# Editing a nanobody against an Arm DNA-binding domain

The target was an Arm DNA-binding domain-containing protein from Flavobacteriales, possibly just one domain of it.

Target sequence: MQTSKTFSIHFWLSAAKKKDDIAPLYARITVNGKRAEISLKRYLSVTYWDPIAKRAKPRTPNATALNAYLDQVYADLLECQKQLLSEFKLVTA

Starting nanobody, numbered sequentially along the chain: EVQLVESGGGVVQPGGSLRLSCVASRIIVSRHVMAWYRQTPGNQRDWLATILRGGQTIYADSVKGRFTVSRDNAKNTVYLQMNSLRPEDTALYYCRDISRGYWGQGTLVTVSS

A model of the two together, with the target as the first chain:
């Protein structure tokens, strides 16, 4: 049994809130068992989303702009993780 | 060189509200990841909330739904709105520039009847 949570950042479409194939996009950050979720207030078709890459599929509408936005959010969240790890006991995978 | 000055702390009854302010100098708060922490005697500082460069906000479970972080870029100020305060919220509250690692001096919040 894994007894501790590591830091993780996940982008995902909420299939539960899908309407006409369009779903809202969220980010989840987990640090040492504590979770936080952020609505990104972005929406896209589930067919435009790559759930393995956690990015909009290349050559879909607005993919370049959306993926750049996700990269910036990821960098900000990674910065949060580095500071939390530097201030508290390490969180292992 | 960077200064973060918290204010707005005080004594409040359970169920009450306070708004904390963090005024920054020598940084632009919207270009940094900013956060609020609190500390009780004998304990480590606890992370409460973070506001990202783009204005997205993240909260610890213990304060989600009760606390709101925001900022006013014209005043170079980050806020923490605290509602439904409980005695366990009594602590010294710190503003932090996560991007640079700077801390403010803290503002004391006491929740007691």

Every structure here was computed, and the binding outcomes rest on those predicted interfaces rather than on measurements.

## The CDR loops and the target's helical face

Round 1 tried V33K+Y59M+G101K. Next to the starting sequence, this variant was predicted to bind far worse. The binder's Val33 in CDR1 had rested against target Asp76, Tyr59 had only grazed target Ala36, and Gly101 had no stable partner. A lysine near an aspartate sounds attractive, but the variant had no reliable docked model, so the responsible edit could not be identified. The starting design remained the parent sequence, the base for further edits.

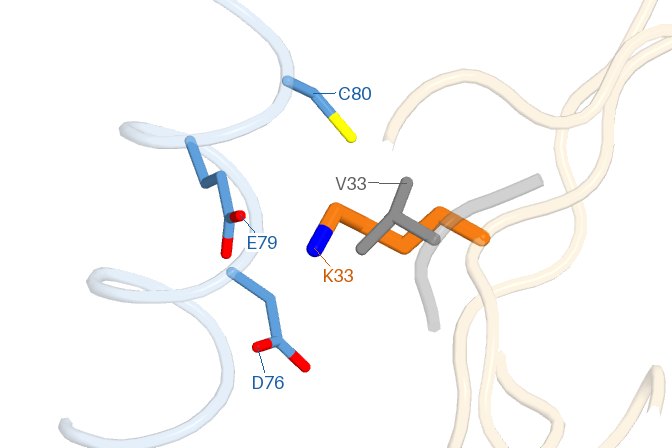
V33K near target Asp76, Glu79 and Cys80, with the old side chain gray, the new one orange and target residues blue. Throughout, dashed lines are the polar contacts of just the one model drawn; the description keeps to bonds found in a majority of the models.

Engineered into the parent sequence in round 2, L52V+R96V+I98T sharply loosened predicted binding. In CDR2, Leu52 had packed against target Asp76 and Leu77. In CDR3, Arg96 had hydrogen-bonded to target Gln83 and paired with Glu87, while Ile98 had touched target Glu79 and Gln83. Shortening them all may have removed too much at once, though no trustworthy pose emerged to confirm it.

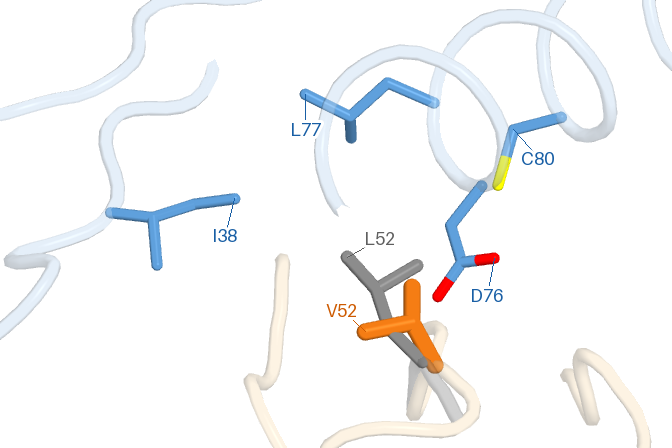
L52V overlaid on the parent's pose, with target Ile38, Asp76, Leu77 and Cys80.

With G54P+Q56L+I98L in round 3, the binder was predicted to grip the target far better, and this became the parent sequence. Gly54 had hardly reached target Asp76, whereas Pro54 packed against target Tyr69 and Gln72. Leu56 gave up glutamine's hydrogen bond to Tyr69 but nestled among target Ile38, Leu40 and Val73. In CDR3, Leu98 lay against target Cys80 and Gln83, while framework Trp47 lost touch with target Leu84.

Covering that greasy patch with leucine plausibly helped, and proline may have stiffened the loop, but the edits came together and shared the credit.

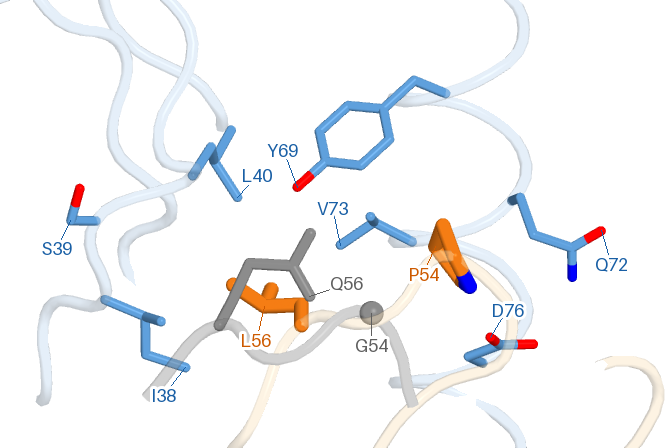
Q56L and G54P among target Ile38, Leu40, Tyr69, Gln72 and Val73.

Next to the new parent sequence, round 4's V33N+S99K variant was predicted to bind far worse. Asn33 touched target Cys80 instead of Asp76, and Lys99 found no lasting partner where serine had hydrogen-bonded to target Glu79. The binder's Arg53 also lost its backbone hydrogen bond to Asp76. Evidently a positive charge near this acidic stretch did not guarantee a salt bridge.

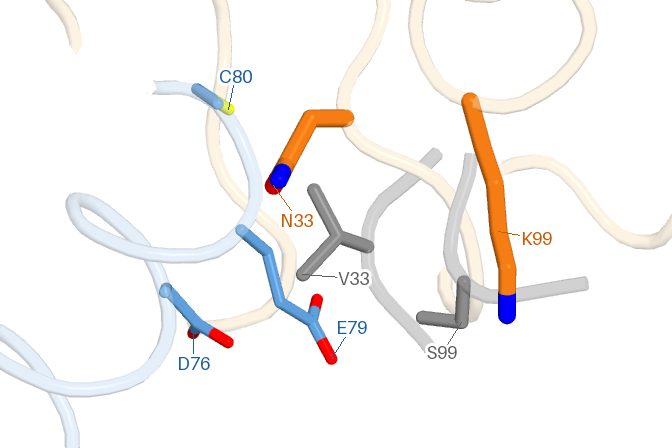
V33N and S99K beside target Asp76, Glu79 and Cys80.

## CDR2 around target Tyr69 and Asp76

In round 5, P54F+T57V loosened modelled binding. Phe54 kept proline's contact with target Gln72 but not with Tyr69, and Val57 lost threonine's faint touch on target Ile38. Nearby, the binder's Leu56 came away from target Val73. The larger ring apparently covered less of the useful surface and may have unsettled the loop.

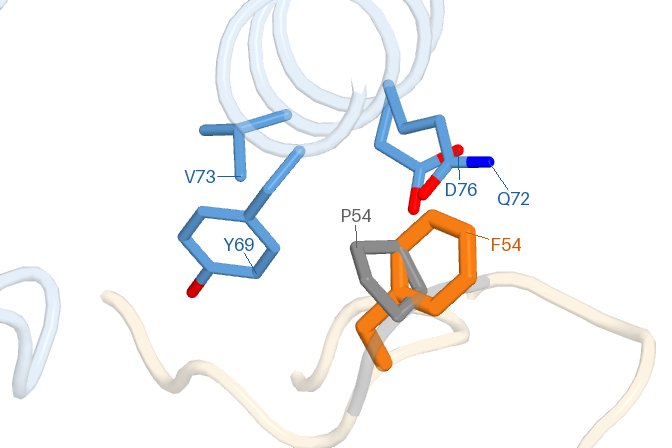
P54F with target Tyr69, Gln72, Val73 and Asp76.

With T50K+R53G in round 6, the binder had a weaker predicted grip. Arg53 in CDR2 had packed against target Gln72 and Asp76 and formed salt bridges to Asp76 and Glu79. Glycine retained only the backbone hydrogen bond to Asp76. Lys50 brushed target Leu84 where threonine had brushed Cys80, and the whole pose shifted. The missing charge pairs were a likely cost, though Lys50 may have contributed.

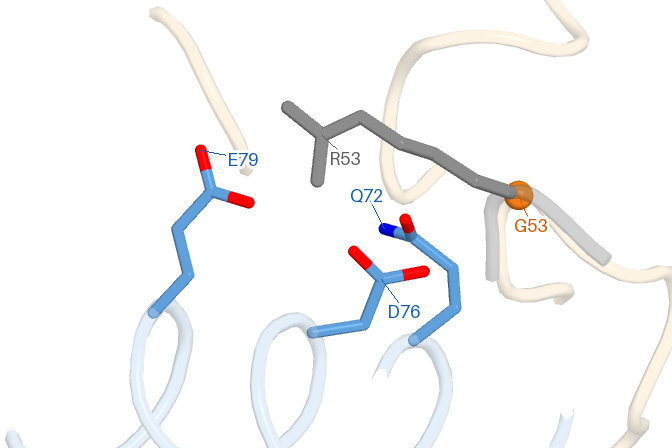
R53G facing target Gln72, Asp76 and Glu79.

Against the parent sequence, round 7's R53L+P54Y+I58M variant was expected to bind far worse. Leucine could not replace arginine's salt bridges, tyrosine put a bulky ring where proline had met target Tyr69 and Gln72, and flexible methionine replaced the Ile58 that had leaned on target Ile38. The model could not place this variant confidently, so these remained possible explanations.

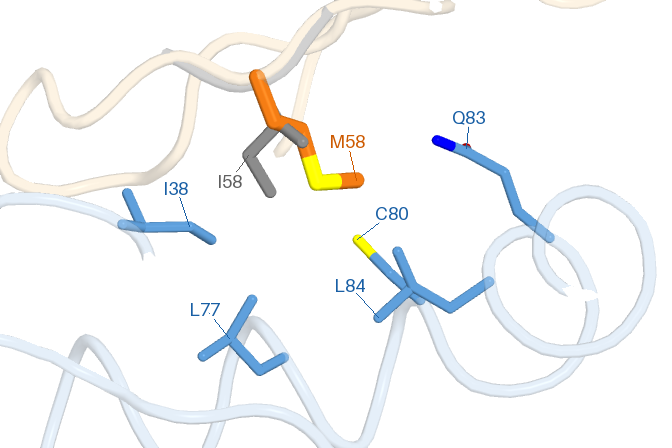
I58M overlaid on the parent's pose, near target Ile38, Leu77, Cys80 and Leu84.

## CDR3, CDR2 and the Glu79 to Glu87 stretch

Introduced in round 8, R96S+L98T+S99N tightened predicted binding and was carried forward. Arg96 no longer had a steady contact in the parent sequence, and serine made none either. Thr98 only skimmed target Gln83, giving up leucine's packing, while Asn99 hydrogen-bonded to the backbone of target Glu79. Framework Asp61 gained packing and a backbone hydrogen bond with target Glu87.

The edited residues' own contacts did not explain the gain well. Smaller side chains at 96 and 98 may have let the framework settle closer. Thr98 had also appeared in round 2, so the company an edit kept seemed to matter.

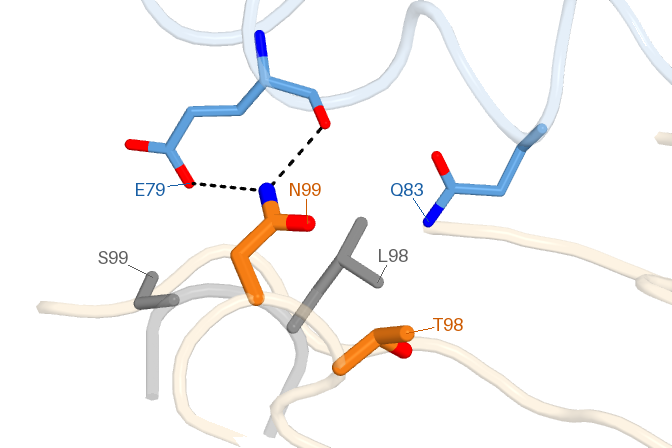
S99N and L98T by target Glu79 and Gln83, with the old binder overlaid on the new pose.

With R53H+L56T+T98Y in round 9, the binder's predicted grip was much weaker, and no dependable pose was found. Histidine is shorter than arginine and mostly neutral, a poor match for target Asp76 and Glu79. Threonine offered less hydrophobic surface to target Ile38 and Leu40 than leucine had, and tyrosine added bulk beside target Gln83. Any of these could have hurt.

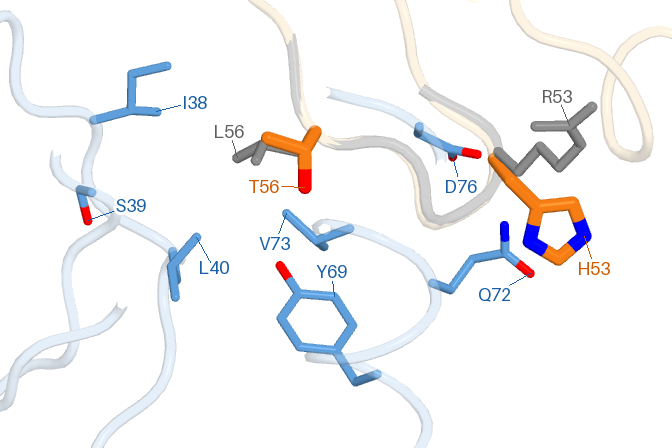
R53H and L56T overlaid on the parent's pose, near target Ile38, Leu40, Gln72 and Asp76.

Next to the parent sequence, round 10's N99S+R100N variant was predicted to bind better, and it became the new parent. The restored Ser99 hydrogen-bonded to target Glu79, replacing asparagine's bond to that residue's backbone. Neither arginine nor asparagine at 100 held a steady contact.

The larger change lay elsewhere: the binder's Trp47, Thr50 and Thr98 all gained hydrogen bonds to target Gln83, although Asp61 stopped packing against target Glu87. A glutamine amide can both donate and accept hydrogen bonds, and the edits may have indirectly seated these polar partners around it.

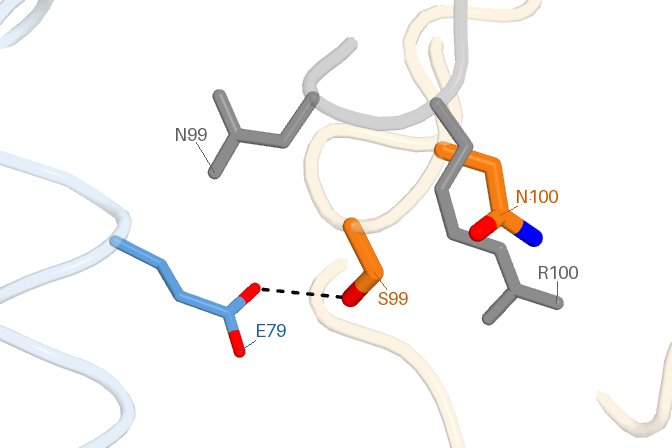
N99S and R100N with target Glu79.

## The acidic pair and the hydrophobic patch

In round 11, R53K+P54L+L56I greatly loosened modelled binding, conservative as parts of it looked. Lys53 kept the salt bridge to target Glu79 and the backbone bond to Asp76, but lost the Asp76 salt bridge and the Gln72 contact. Leu54 touched the same residues as proline, while Ile56 no longer reached target Leu40. Thr98 gained target Cys80, but Ile58 lost it, and Trp47 and Thr50 let go of target Gln83. Arginine's broad guanidinium group probably spanned the acidic pair better than lysine's amine.

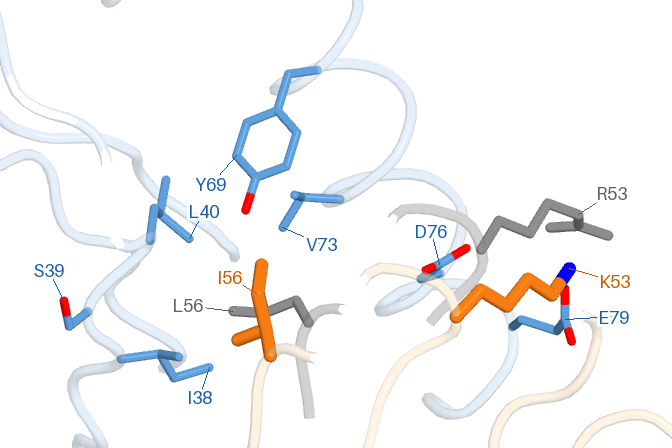
L56I and R53K with target Ile38, Leu40, Val73, Asp76 and Glu79.

With V33R+R53N in round 12, the binder was expected to grip far worse. The edits effectively moved an arginine from CDR2 to the CDR1 position that had packed against target Asp76, leaving a short, neutral residue at 53. No convincing complex resulted, which suggested that placement mattered more than net charge.

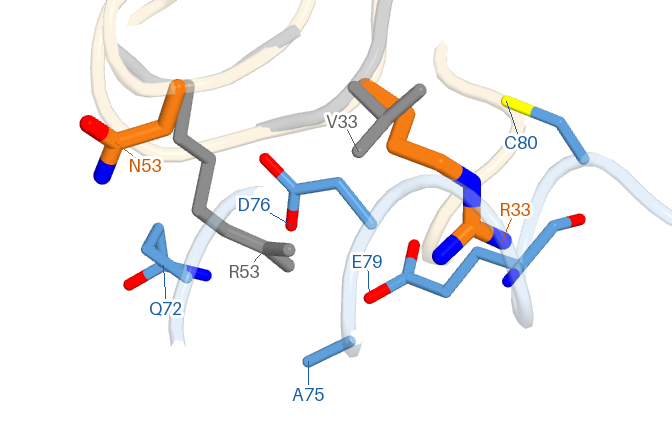
R53N and V33R overlaid on the parent's pose, near target Gln72, Asp76, Glu79 and Cys80.

Compared with the parent sequence, round 13's R53K+L56Y variant had far weaker predicted binding and could not be docked with confidence. Lysine again stood in for the arginine facing target Asp76 and Glu79. Tyrosine may also have been too large for leucine's place among target Ile38, Leu40 and Val73.

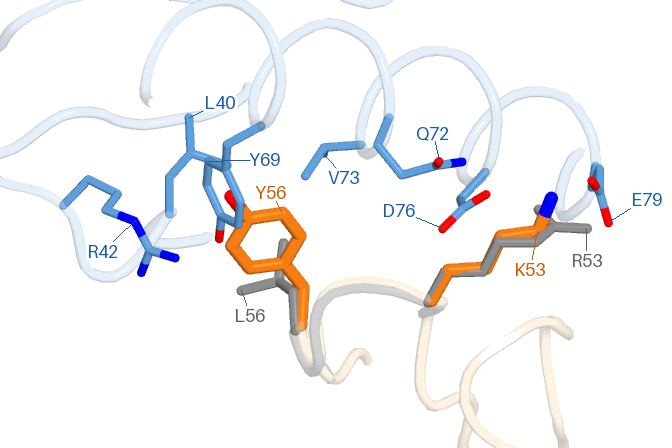
L56Y and R53K overlaid on the parent's pose, near target Leu40, Val73, Asp76 and Glu79.

Built into the parent sequence in round 14, P54L+L56Q+T98V loosened predicted binding severely. Leu54 still packed against target Tyr69 and Gln72. Gln56 recovered its original hydrogen bond to Tyr69 but abandoned the hydrophobic patch, and Val98, lacking a hydroxyl, merely rested on target Gln83. Val33 picked up target Glu79, but Trp47 lost its bond to Gln83, and Arg53 and Ile58 lost target Gln72 and Cys80, respectively. Polarity seemed to be in the wrong places: 56 faced hydrocarbon, while 98 faced an amide.

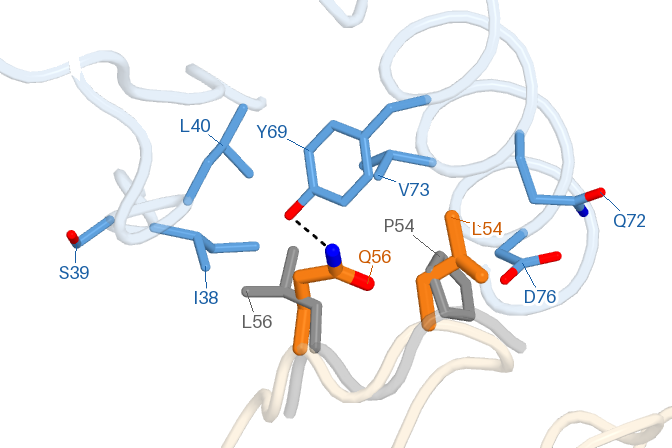
L56Q and P54L among target Ile38, Leu40, Tyr69, Gln72 and Val73.

With T50F+L52Q+P54Y in round 15, the binder's modelled grip was far poorer. Phe50 exchanged threonine's hydrogen bond to target Gln83 for packing on Cys80 and Leu84. Gln52 and Tyr54 kept their predecessors' neighbors, though position 52 now held a polar amide against target Leu77. In the framework, Trp47 lost target Gln83 and Glu87, Tyr37 packed on them instead, and Gln44 reached target Phe88. The new packing apparently did not make up for the disrupted bonds around Gln83.

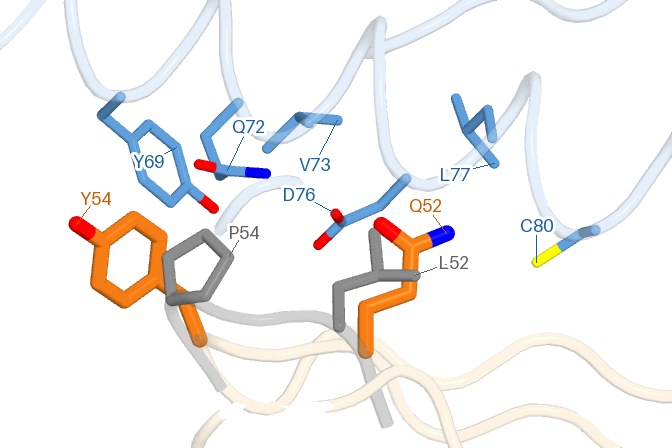
L52Q and P54Y with target Tyr69, Gln72, Asp76 and Leu77.

## Side-chain size and charge in CDR2 and CDR3

Next to the parent sequence, round 16's R53Q+I58W+S99R variant was predicted to bind far worse. Glutamine removed the charge facing target Asp76 and Glu79, tryptophan may have crowded isoleucine's spot against target Ile38 and Cys80, and arginine replaced the small serine bonded to Glu79. Without a credible pose, their effects could not be separated.

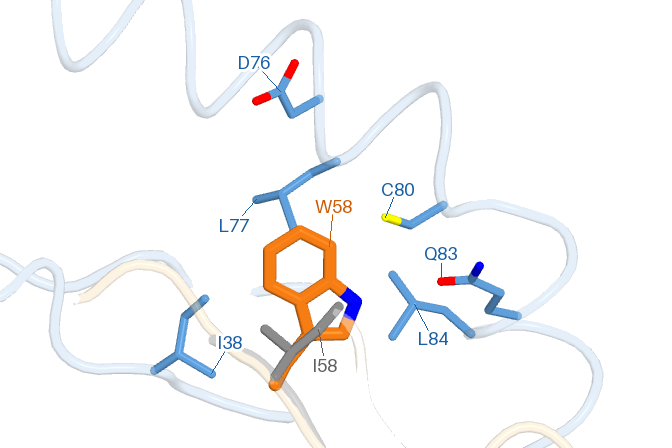
I58W overlaid on the parent's pose, near target Ile38, Leu77, Cys80 and Leu84.

In round 17, R53L+L56F sharply reduced predicted affinity and left the docking uncertain. Leu53 could offer no charge to the target's acidic pair. Phe56 stayed hydrophobic, but its flat ring may not have suited the patch around target Leu40 and Val73. Since Arg53 went too, this was no clean test of phenylalanine.

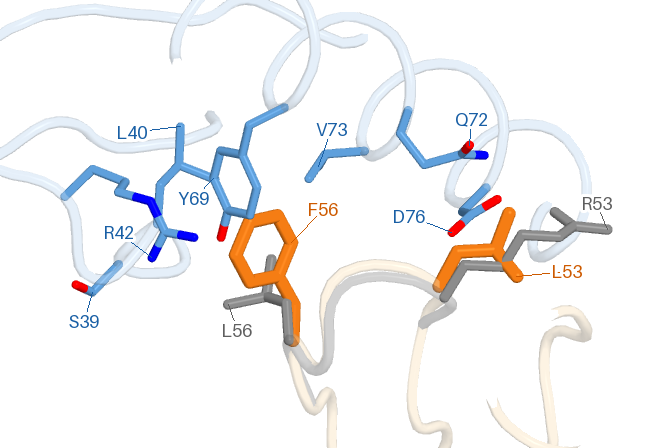
L56F and R53L overlaid on the parent's pose, near target Leu40, Tyr69, Val73 and Asp76.

With R53Y+T98N in round 18, the binder was again expected to grip far worse. Both new residues could form hydrogen bonds in principle, but tyrosine lacked the charge for target Asp76 and Glu79, and asparagine differed in reach from the threonine bonded to target Gln83. No firm pose was available to show what either did.

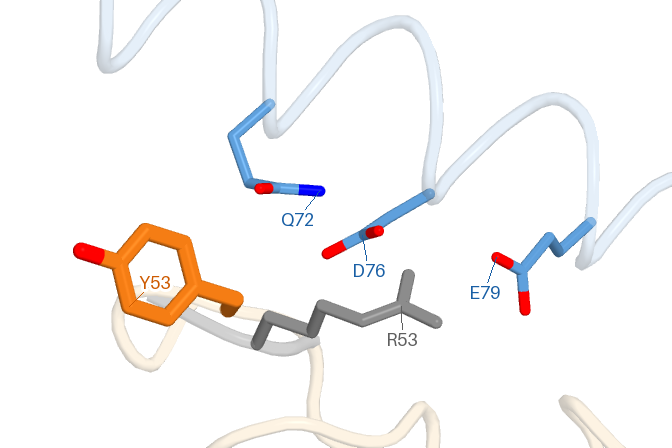
R53Y overlaid on the parent's pose, with target Gln72, Asp76 and Glu79.

Beside the parent sequence, round 19's L52F+L56N variant had much weaker predicted binding and no reliable pose. Phenylalanine added bulk where leucine had fitted against target Asp76 and Leu77, and asparagine put a short polar group at the hydrophobic patch. Arg53 was untouched, so keeping it was not sufficient.

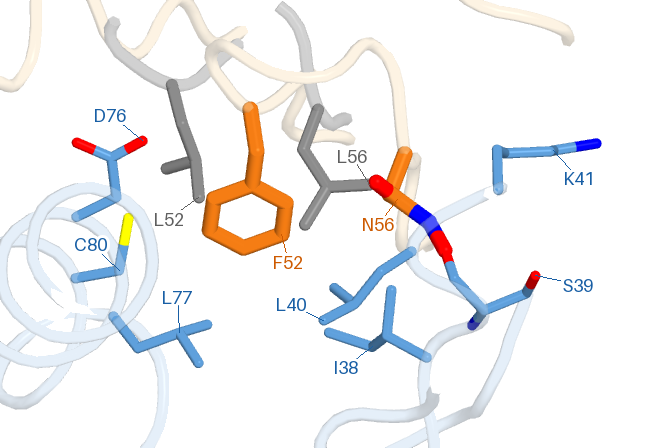
L56N and L52F near target Ile38, Leu40, Asp76 and Leu77.

## What this target wants from a binder

The best design overall came from round 10. It differed from the start by G54P+Q56L+R96S+I98T+R100N, had a confidently modelled interface, and was predicted to bind far better.

Final sequence: EVQLVESGGGVVQPGGSLRLSCVASRIIVSRHVMAWYRQTPGNQRDWLATILRPGLTIYADSVKGRFTVSRDNAKNTVYLQMNSLRPEDTALYYCSDTSNGYWGQGTLVTVSS

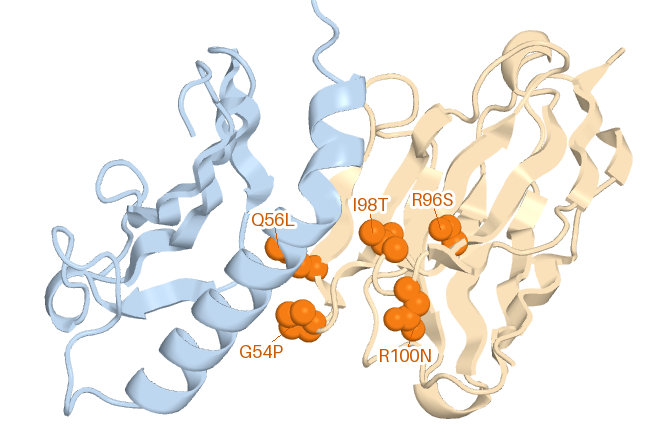
The final complex, with the target pale blue, the binder pale orange and side chains that differ from the start as orange spheres.

The predictions favored an interface centered on CDR2. Arg53 paired with target Asp76 and Glu79, and every variant that replaced it fared worse, even with lysine. Around it, they favored compact nonpolar residues: Pro54 against target Tyr69 and Gln72, Leu56 on Ile38, Leu40 and Val73, Leu52 on Asp76 and Leu77, Ile58 on Ile38 and Cys80, and CDR1's Val33 on Asp76.

Farther along the helix, the models favored neutral hydrogen-bonding partners. The binder's Tyr37, Trp47, Thr50 and Thr98 surrounded target Gln83, and Ser99 met target Glu79. Framework Asp61 made a backbone hydrogen bond with target Glu87, though their like charges sat close together.

The predictions argued against aromatic bulk at 50, 52, 54, 56 and 58, polar residues at 52 and 56, and lysine or arginine at 33 and 99. Every round combined edits, so these preferences were inferred from patterns, and none was isolated on its own.